Scientist: How does an antibody grip a surface where acidic and basic side chains crowd around exposed methionines and a tyrosine? That is the problem on the gliding motility protein GldC from Chitinophagaceae.

The target sequence is: MHKSTISIDVVLDDNKVPDHISWKASDSSADDAQAAKAMMVAFWDSADKSALRMDLWTKDMMVDEMGDFFYQTLSSMSDTLKRATNYGDLAEDLKAFSKTFNEKFRAKQIAENKAD

The starting Fv is: VH: QVQLQQSDAELVKPGASVKISCKASGYKNKKYEIHWVKQKPEQGLEWIGYINVEYGRTKYNEKFKGKATLTADKSSSTAYMQLNSLTSEDSAVYFCKMYIFDYWGQGTTLTVSS VL: DIVMTQSQKFMSTSLGNRVSVTCKASQNVNMNVAWFQQKPGQSPKTLIYSADMRASGVPDRFTGSGSGTDFTLTINNVQSEDLAEYFCQQSHSLPYTFGGGTKLEIK

Folding the sequences together gives this model.
């Protein structure tokens, strides 16, 4: 039996907005806490059969970074789905959507910057 | 449209300092990072660091700590890079770039002449 | 620091041909690679982001591929305006680093 600890520290400003996020895993090769601009954590509650989520981002997280974060998260979830279920067809569908999302997100940002 | 306008070319003496500007216009979001890149002929591109213009947060390539100082004026949407203790190795074209999208400044040529 | 290696400094090709520029990362960078085109006297221009996504306004003849450590920019139906230097860049971890560049010549 081996215990592994993941520690997440969130510093909030006076308006309760995350100013700094850092994390450390006890079993990782990284010895120092690492900074992050955003996090998405989900817990599957076995009693309620529901996902409990903590989604936070710091005040300096940029909109285009948030789009990239969602893209990379969706892409990684497709790999996790394949490993956890072996449903390769659904995993491929999710991966394809992640690429479509990324393209559409960038197109939306570009269109908004061309206005006026 | 989004434009990044950099300050004019500089000719400076060794040991001096220079401050290069990068003014953003036409970008609607107040949160953006300005990244700085050095290009010497035949040596390619080196990433120097970035600054978040709204909050003033910076990150530096370790190679440029002490050489470069990044600042910003939020009210004028202008980022600055100061280069200190100039030597001939600092002669290069310096670009600013907005992360993540493809908006580059026109470049600023720095010549350090002894 | 992650080293990005473009093993070919120069490539020569003819109009209409297909050419591939390669880039190798010293460690896994997932899909966090961009490709830039730089013509003499100009700023770089993004061609590809996220390893295989074309930037806005980039012709379909430019395609990116690869993941992990091995990446390729492919130019199909090479045109005279493709005379330029091409750089890869990783954005997986700081400091961001560039490949040494590949100069494409049209003979």
């Amino acid at each position: 039996m081996h215990k592994s600890t993941i520690s997440i520290d969130v510093v909030l400003d006076d308006n309760k907005v995350p100013d700094h996020i850092s994390w450390k895993a006890s079993d990782s090769s990284a010895d120092d806490a690492q900074a992050a601009k955003a996090m998405m954590v989900a817990f599957w509650d076995s009693a309620d059969k529901s996902a409990l989520r903590m989604d936070l981002w710091t005040k300096d997280m940029m909109v285009d970074e948030m789009g990239d974060f969602f893209y990379q998260t969706l892409s990684s979830m497709s790999d996790t789905l394949k490993r956890a279920t072996n449903y390769g067809d659904l995993a491929e569908d999710l991966k394809a959507f992640s690429k479509t999302f990324n393209e559409k997100f960038r197109a939306k940002q570009i269109a908004e910057n061309k206005a006026d | 449209q989004v434009q990044l306008q950099q300050s004019d070319a500089e000719l400076v003496k060794p040991g001096a300092s220079v401050k290069i500007s990068c003014k953003a216009s036409g970008y609607k979001n107040k949160k953006y990072e300005i990244h700085w890149v050095k290009q010497k002929p035949e040596q390619g591109l080196e990433w120097i660091g970035y600054i978040n213009v709204e909050y003033g947060r910076t990150k530096y390539n370790e190679k440029f700590k002490g050489k470069a100082t990044l600042t910003a004026d939020k009210s004028s949407s202008t980022a600055y890079m100061q280069l200190n203790s100039l030597t001939s190795e600092d002669s290069a074209v310096y670009f600013c770039k907005m992360y993540i999208f493809d908006y580059w400044g026109q470049g600023t040529t720095l010549t350090v002449s002894s | 620091d992650i080293v990005m290696t473009q093993s070919q400094k120069f490539m020569s090709t003819s109009l209409g041909n297909r050419v591939s520029v390669t880039c190798k990362a010293s460690q896994n960078v997932n899909m966090n690679v961009a490709w830039f085109q730089q013509k003499p006297g100009q700023s770089p221009k993004t061609l590809i982001y996220s390893a295989d996504m074309r930037a806005s306004g980039v012709p379909d003849r430019f395609t990116g591929s690869g993941s992990g450590t091995d990446f390729t920019l492919t130019i199909n139906n090479v045109q005279s305006e493709d005379l330029a230097e091409y750089f890869c860049q990783q954005s997986h971890s700081l400091p961001y680093t560039f490949g040494g560049g590949t100069k494409l010549e049209i003979k």

Colleague: It has to match charges while covering the nonpolar patches, across helices and nearby loops. All structures and binding changes here are computed predictions, not laboratory measurements. Numbering is sequential along each chain, not by an antibody scheme. Binder residues are called heavy or light; the rest are the target's.

Scientist: What does heavy Ile100Arg do in CDR-H3?

Colleague: The modelled interaction gets stronger, and this becomes the working design. The isoleucine rests on target Asp64 and Glu65. The arginine lies against Asp64 and Asp68, and its backbone hydrogen-bonds to Arg106. A positive charge probably suits this acidic helix, despite Arg106 nearby.

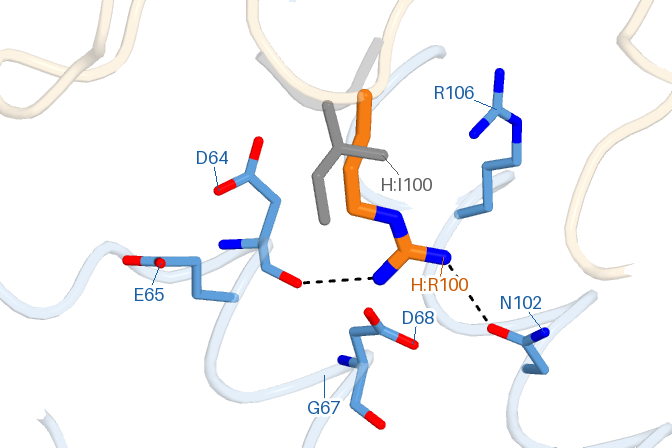
Heavy Ile100Arg near target Asp64, Asp68 and Arg106, with the old side chain gray, the new one orange and target residues blue. The close-ups each come from a single predicted structure, whose polar contacts are dashed; the text counts only contacts that most of the models share.

Scientist: And heavy Tyr55Phe, in CDR-H2?

Colleague: The modelled interaction holds about steady, so the edit is not kept. Both rings sit against target Lys59 and Asp60, suggesting the hydroxyl adds little.

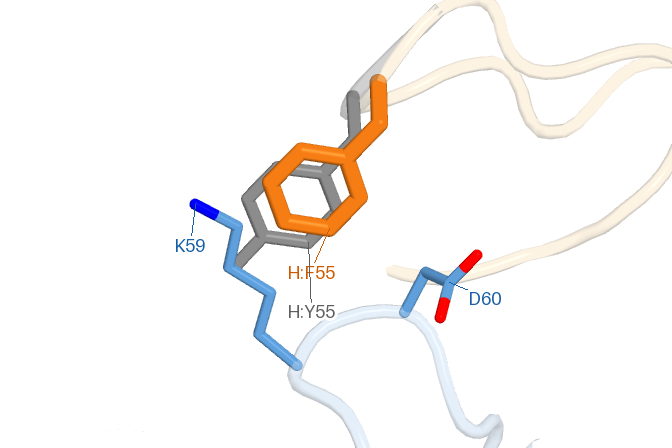
Heavy Tyr55Phe beside target Lys59 and Asp60.

Scientist: What about heavy Lys28Gly/Asn29Leu/Asp102Glu with light Asp52Gly?

Colleague: This step weakens the modelled interaction and is dropped. The glycines give up hydrogen bonds from heavy Lys28 in CDR-H1 to target Asn113 and Ala115, and a salt bridge from light Asp52 in CDR-L2 to Lys99. The other positions lose only marginal contact. Any of the edits could contribute.

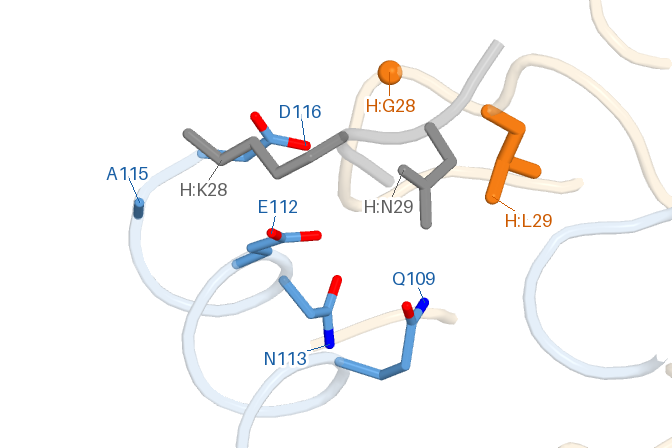
Heavy Lys28Gly/Asn29Leu near target Asn113, Ala115 and Asp116.

Scientist: Next is heavy Tyr55Phe/Phe101Leu with light Asn30Gln/Met53Gln.

Colleague: The modelled interaction strengthens, and all four edits enter the working design. In CDR-H3, heavy 101 trades a ring against target Asp64, Gln109 and Ile110 for a leucine against Arg106 and Gln109. In CDR-L2, light Gln53 keeps the methionine's packing while adding hydrogen bonds to Asn102 and the Lys99 backbone. Light Gln30 only grazes Gln72, and heavy Phe55 packs as before. The new bonds may help, but no edit is isolated as the cause.

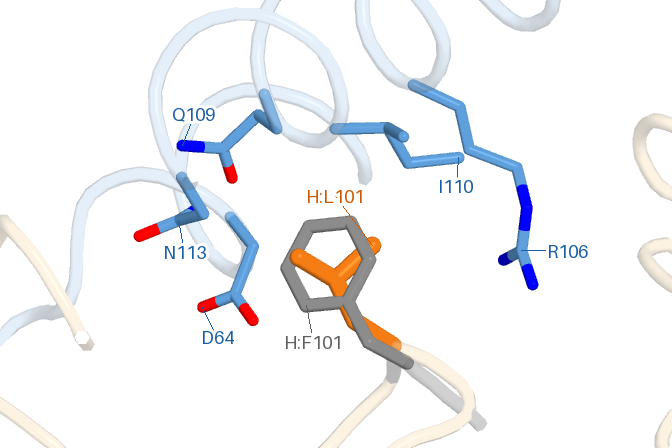
Heavy Phe101Leu near target Arg106, Gln109 and Ile110.

Scientist: Heavy Glu33 in CDR-H1 sits close to a like charge, target Glu65. How does heavy Glu33Leu fare?

Colleague: The modelled interaction gets much weaker, and the glutamate stays. It forms a salt bridge with target Lys37 and lies against Met62. With leucine, the complex has no reliable predicted arrangement, so I can only infer that the bridge outweighs the repulsion.

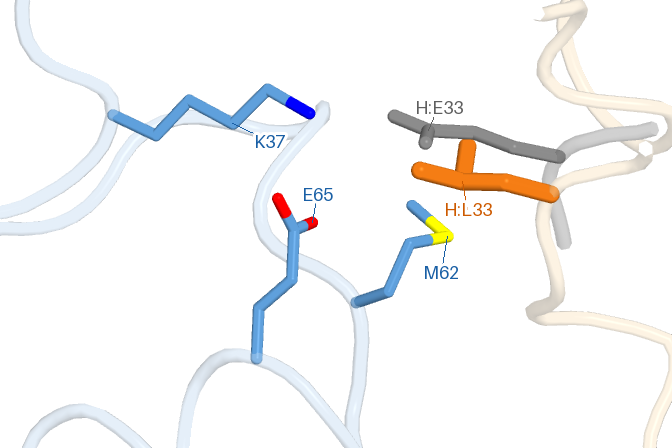
Heavy Glu33Leu with target Lys37, Met62 and Glu65.

Scientist: What happens with heavy Leu101Val?

Colleague: A weaker modelled interaction, so leucine remains. It reaches target Arg106 and Gln109, whereas valine just brushes Arg106. The shorter side chain apparently cannot span the gap.

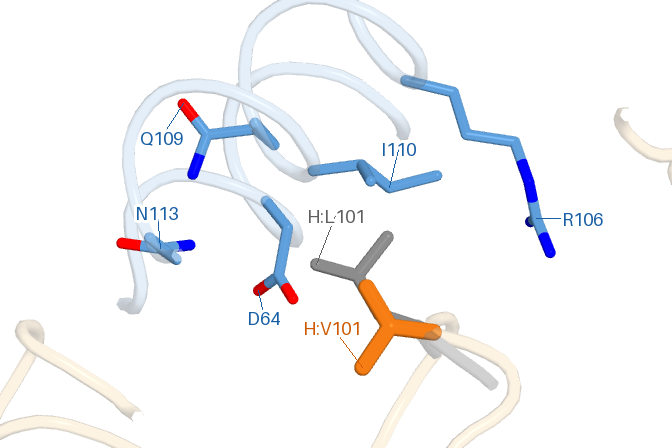
Heavy Leu101Val facing target Arg106 and Gln109.

Scientist: And heavy Tyr27Ser, in CDR-H1?

Colleague: The modelled interaction weakens, and tyrosine is retained. Its ring covers target Asn113, while serine makes no lasting contact, and heavy Lys28 loses its backbone bond to that residue. Heavy Tyr103 now meets Asn113 but seems not to compensate.

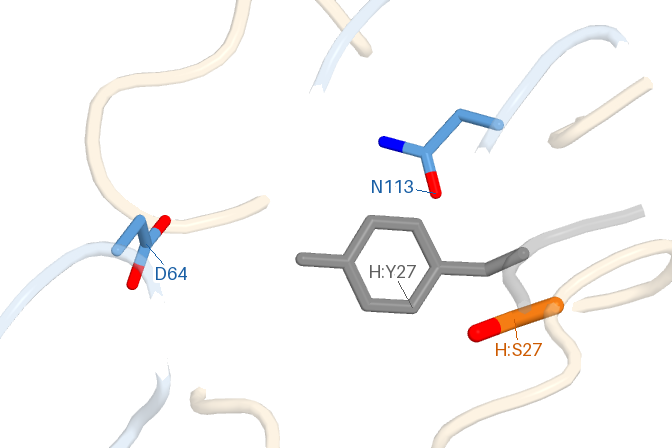
Heavy Tyr27Ser near target Asn113.

Scientist: How about heavy Tyr27Trp/Tyr50Trp/Phe55Met with light Ser50Lys?

Colleague: Together they make the modelled interaction far weaker and are discarded. The tryptophans add packing on target Ile110 and Lys37, but heavy Met55 loses the ring's contact with Lys59. In CDR-L2, light Lys50 exchanges a hydrogen bond to Asn102 for a salt bridge to Asp68. These plausible-looking contacts don't explain so large a drop.

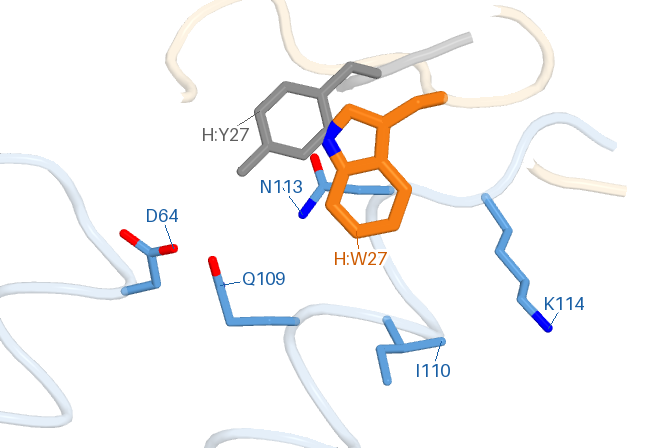
Heavy Tyr27Trp near target Ile110 and Asn113.

Scientist: Then heavy Lys31Arg/Tyr103Thr with light Asn32Asp/Ala55Leu?

Colleague: The modelled interaction is much weaker, and none is kept. Beforehand, heavy Lys31 hydrogen-bonds to the target's Lys59 backbone and light Asn32, in CDR-L1, to Gln72; the other two hardly reach the target. Afterwards the placement is too uncertain to read contacts or assign blame.

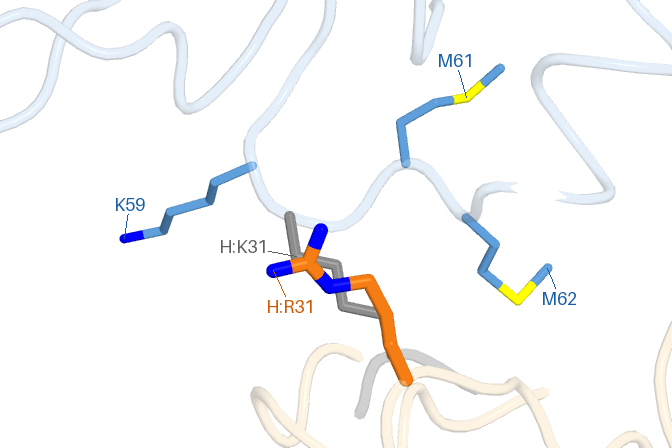
Heavy Lys31Arg near target Lys59, Met61 and Met62.

Scientist: What does light Gln53Asn do?

Colleague: It weakens the modelled interaction, so glutamine stays. Asparagine keeps the bonds to target Lys99 and Asn102 and adds one to Glu103. Elsewhere, though, light Asp52 loses its salt bridge, heavy Leu101 leaves Arg106, and heavy Arg57 loses its bond to the Asp19 backbone. Perhaps the shorter amide shifts the binder to reach its partners.

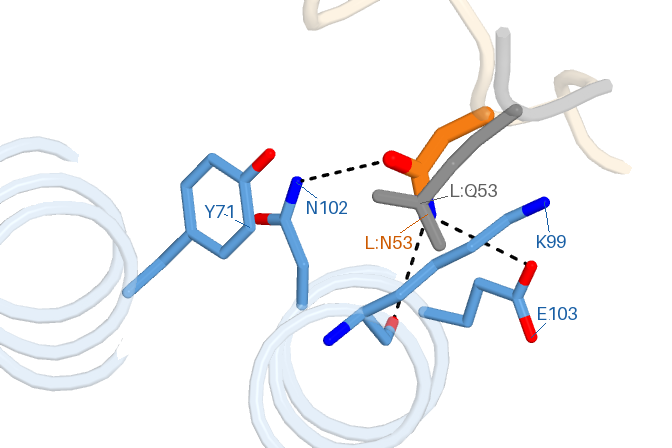
Light Gln53Asn with target Lys99, Asn102 and Glu103.

Scientist: And light Ser50Thr?

Colleague: The modelled interaction weakens sharply, and serine remains. Both touch target Tyr71, but threonine hydrogen-bonds to Asp68 instead of Asn102 and also meets Gln72. Distant heavy CDR-H1 contacts rearrange too, so the extra methyl may disturb how the whole Fv sits.

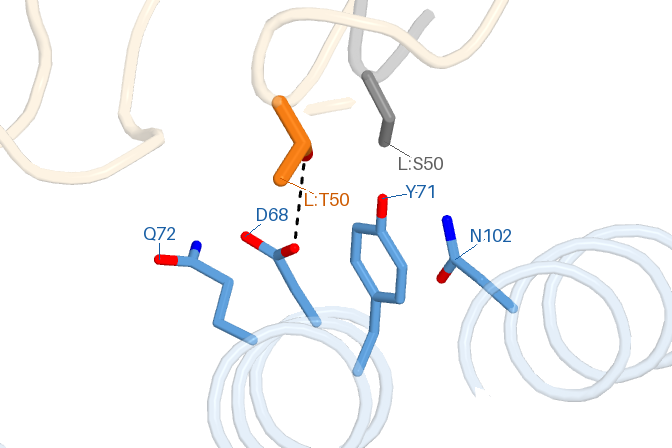
Light Ser50Thr among target Asp68, Tyr71, Gln72 and Asn102.

Scientist: What comes of heavy Tyr27Phe/Asn29Asp/Arg57Asn/Tyr103Glu?

Colleague: A weaker modelled interaction, and the set is dropped. Heavy Phe27 still covers target Asn113, and heavy 29 and 103 have little contact either way. In CDR-H2, heavy Arg57 forms salt bridges with Asp19 and Asp60, where asparagine only hydrogen-bonds to Asp60. Losing that charge is a likely cost, though it isn't tested alone.

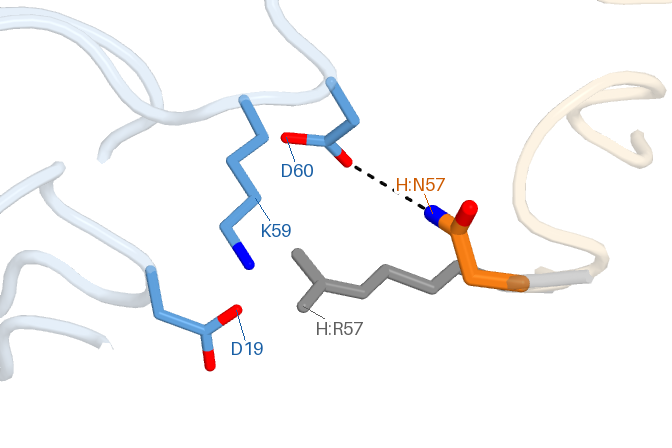
Heavy Arg57Asn near target Asp19 and Asp60.

Scientist: How does heavy Lys31Asn do, in CDR-H1?

Colleague: The modelled interaction gets stronger, and the edit joins the working design. Lysine reaches the target's Lys59 backbone. Asparagine instead settles against Asp60 and Met62 and hydrogen-bonds to the Met61 backbone, while heavy Lys28 gains contact with Glu112. A compact, neutral amide seems to fit this loop more closely.

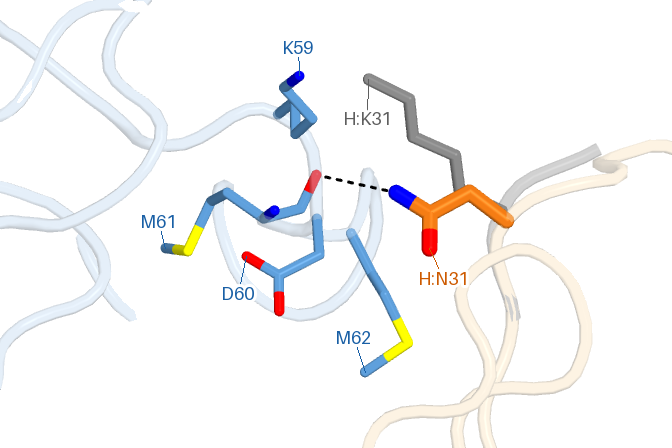
Heavy Lys31Asn along target Lys59, Asp60, Met61 and Met62.

Scientist: And light Ser50Arg?

Colleague: That leaves the modelled interaction far weaker, so it is set aside. Arginine abandons target Tyr71 and Asn102 to bond with Gln72. Light Asn32 loses its own bond to Gln72, and light Gln53 lets go of Lys99. As with threonine, a larger residue appears to upset the surrounding contacts.

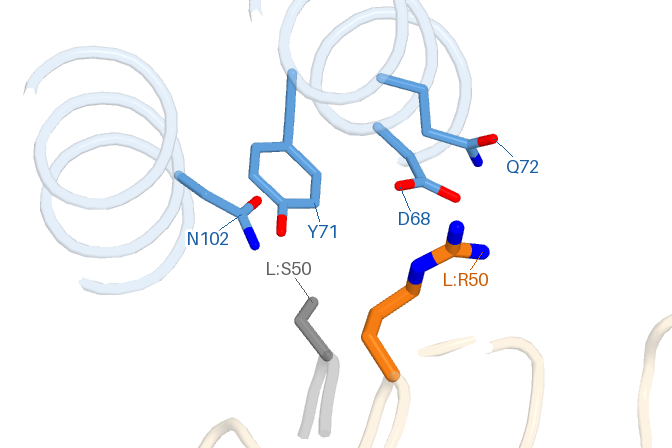
Light Ser50Arg near target Tyr71, Gln72 and Asn102.

Scientist: Next, heavy Lys28Arg/Tyr32Phe/Asp102Gly with light Ser50Met.

Colleague: The modelled interaction gets weaker, and the working design stands. Heavy Arg28 lacks the lysine's salt bridge to target Asp116 and its bond to the Ala115 backbone. Light Met50 lies on Tyr71 and Gln72 but loses the bond to Asn102. Heavy 32 and 102 are marginal throughout. The cost could come from either chain.

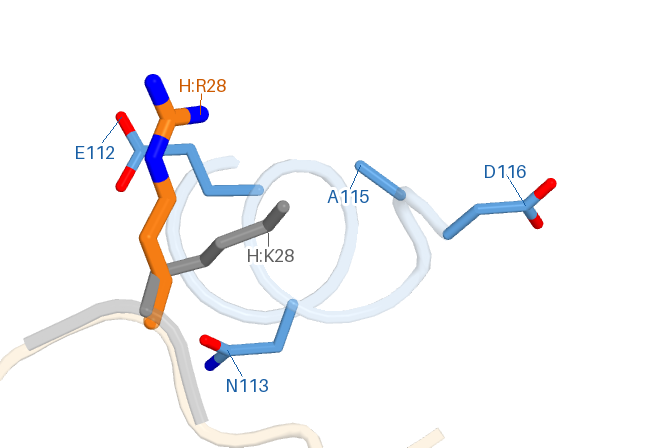
Heavy Lys28Arg near target Glu112, Asn113, Ala115 and Asp116.

Scientist: What about heavy Lys28Pro/Phe55Tyr/Tyr99Ile with light Ser50Arg?

Colleague: The modelled interaction becomes much weaker, and nothing carries forward. Heavy Pro28 only skims the target's C-terminal end, and heavy Ile99 in CDR-H3 loses the ring's contacts with Met62, Asp64 and Glu65. Heavy Tyr55 packs as before. Light Arg50 again turns to Gln72; since it is very costly alone, the others' share is unclear.

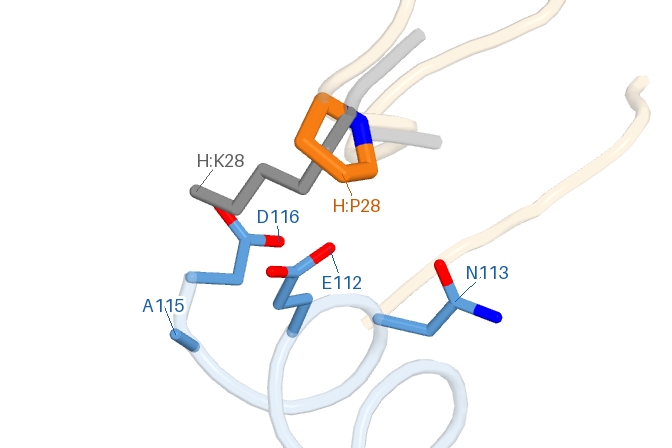
Heavy Lys28Pro near target Glu112, Asn113 and Asp116.

Scientist: And heavy Tyr99Lys by itself?

Colleague: It greatly weakens the modelled interaction, so tyrosine stays. Lysine gains a salt bridge to target Glu65 but gives up the packing across Met62, Asp64 and Glu65, and heavy Leu101 slips off Gln109. A broad ring seems worth more here than a matching charge.

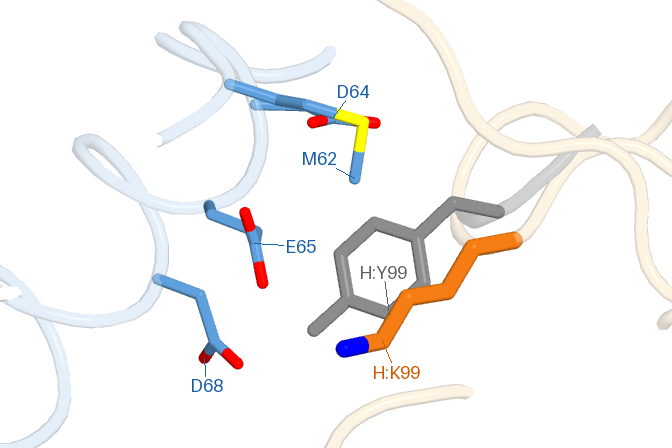
Heavy Tyr99Lys with target Met62, Asp64 and Glu65.

Scientist: What does heavy Phe55Tyr do alone?

Colleague: The modelled interaction is essentially unchanged, and phenylalanine remains. Either ring rests on target Lys59 and Asp60, consistent with the earlier swap in the other direction.

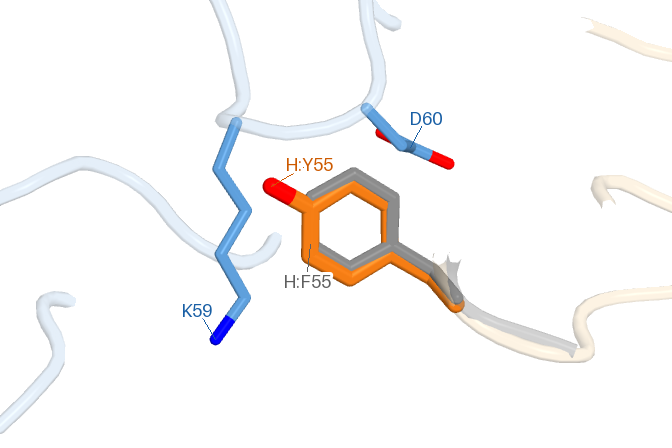
Heavy Phe55Tyr beside target Lys59 and Asp60.

Scientist: Which design comes out best overall?

Colleague: The one carrying heavy Lys31Asn/Tyr55Phe/Ile100Arg/Phe101Leu and light Asn30Gln/Met53Gln. Its modelled interaction is far stronger than the starting design's, and the interface is predicted with confidence.

Its sequence is: VH: QVQLQQSDAELVKPGASVKISCKASGYKNKNYEIHWVKQKPEQGLEWIGYINVEFGRTKYNEKFKGKATLTADKSSSTAYMQLNSLTSEDSAVYFCKMYRLDYWGQGTTLTVSS VL: DIVMTQSQKFMSTSLGNRVSVTCKASQNVQMNVAWFQQKPGQSPKTLIYSADQRASGVPDRFTGSGSGTDFTLTINNVQSEDLAEYFCQQSHSLPYTFGGGTKLEIK

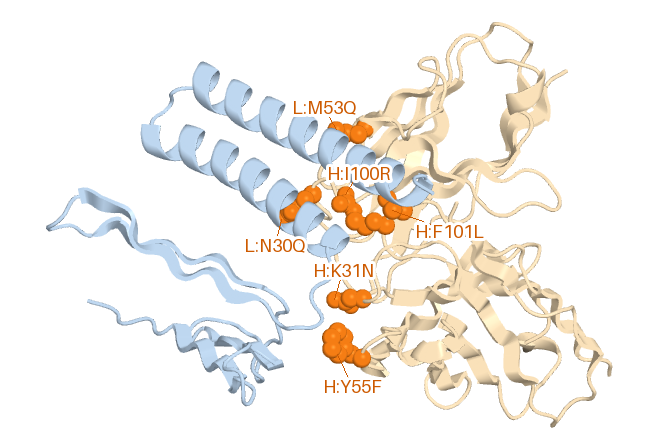
The whole final complex, with the target pale blue, the binder pale orange and side chains that differ from the start as orange spheres.

Scientist: So what does this target want from a binder?

Colleague: The predictions favor charges in specific places: heavy Glu33 against target Lys37, and heavy Arg100, which in the final complex forms a salt bridge with Asp68. Heavy Arg57, heavy Lys28 and light Asp52 also make salt bridges, though their edits come only in groups.

For packing, they favor rings at heavy 99 over Met62, at heavy 27 over Asn113 and at heavy 55, where tyrosine and phenylalanine do equally well, plus leucine's reach at heavy 101. For hydrogen bonds, they favor asparagine at heavy 31, glutamine at light 53 and a small serine at light 50.

They argue against enlarging light 50, removing the acid at heavy 33, shortening heavy 27, heavy 101 or light 53, and trading the heavy 99 ring for a charge. A new contact can come with a weaker predicted interaction when existing ones are lost.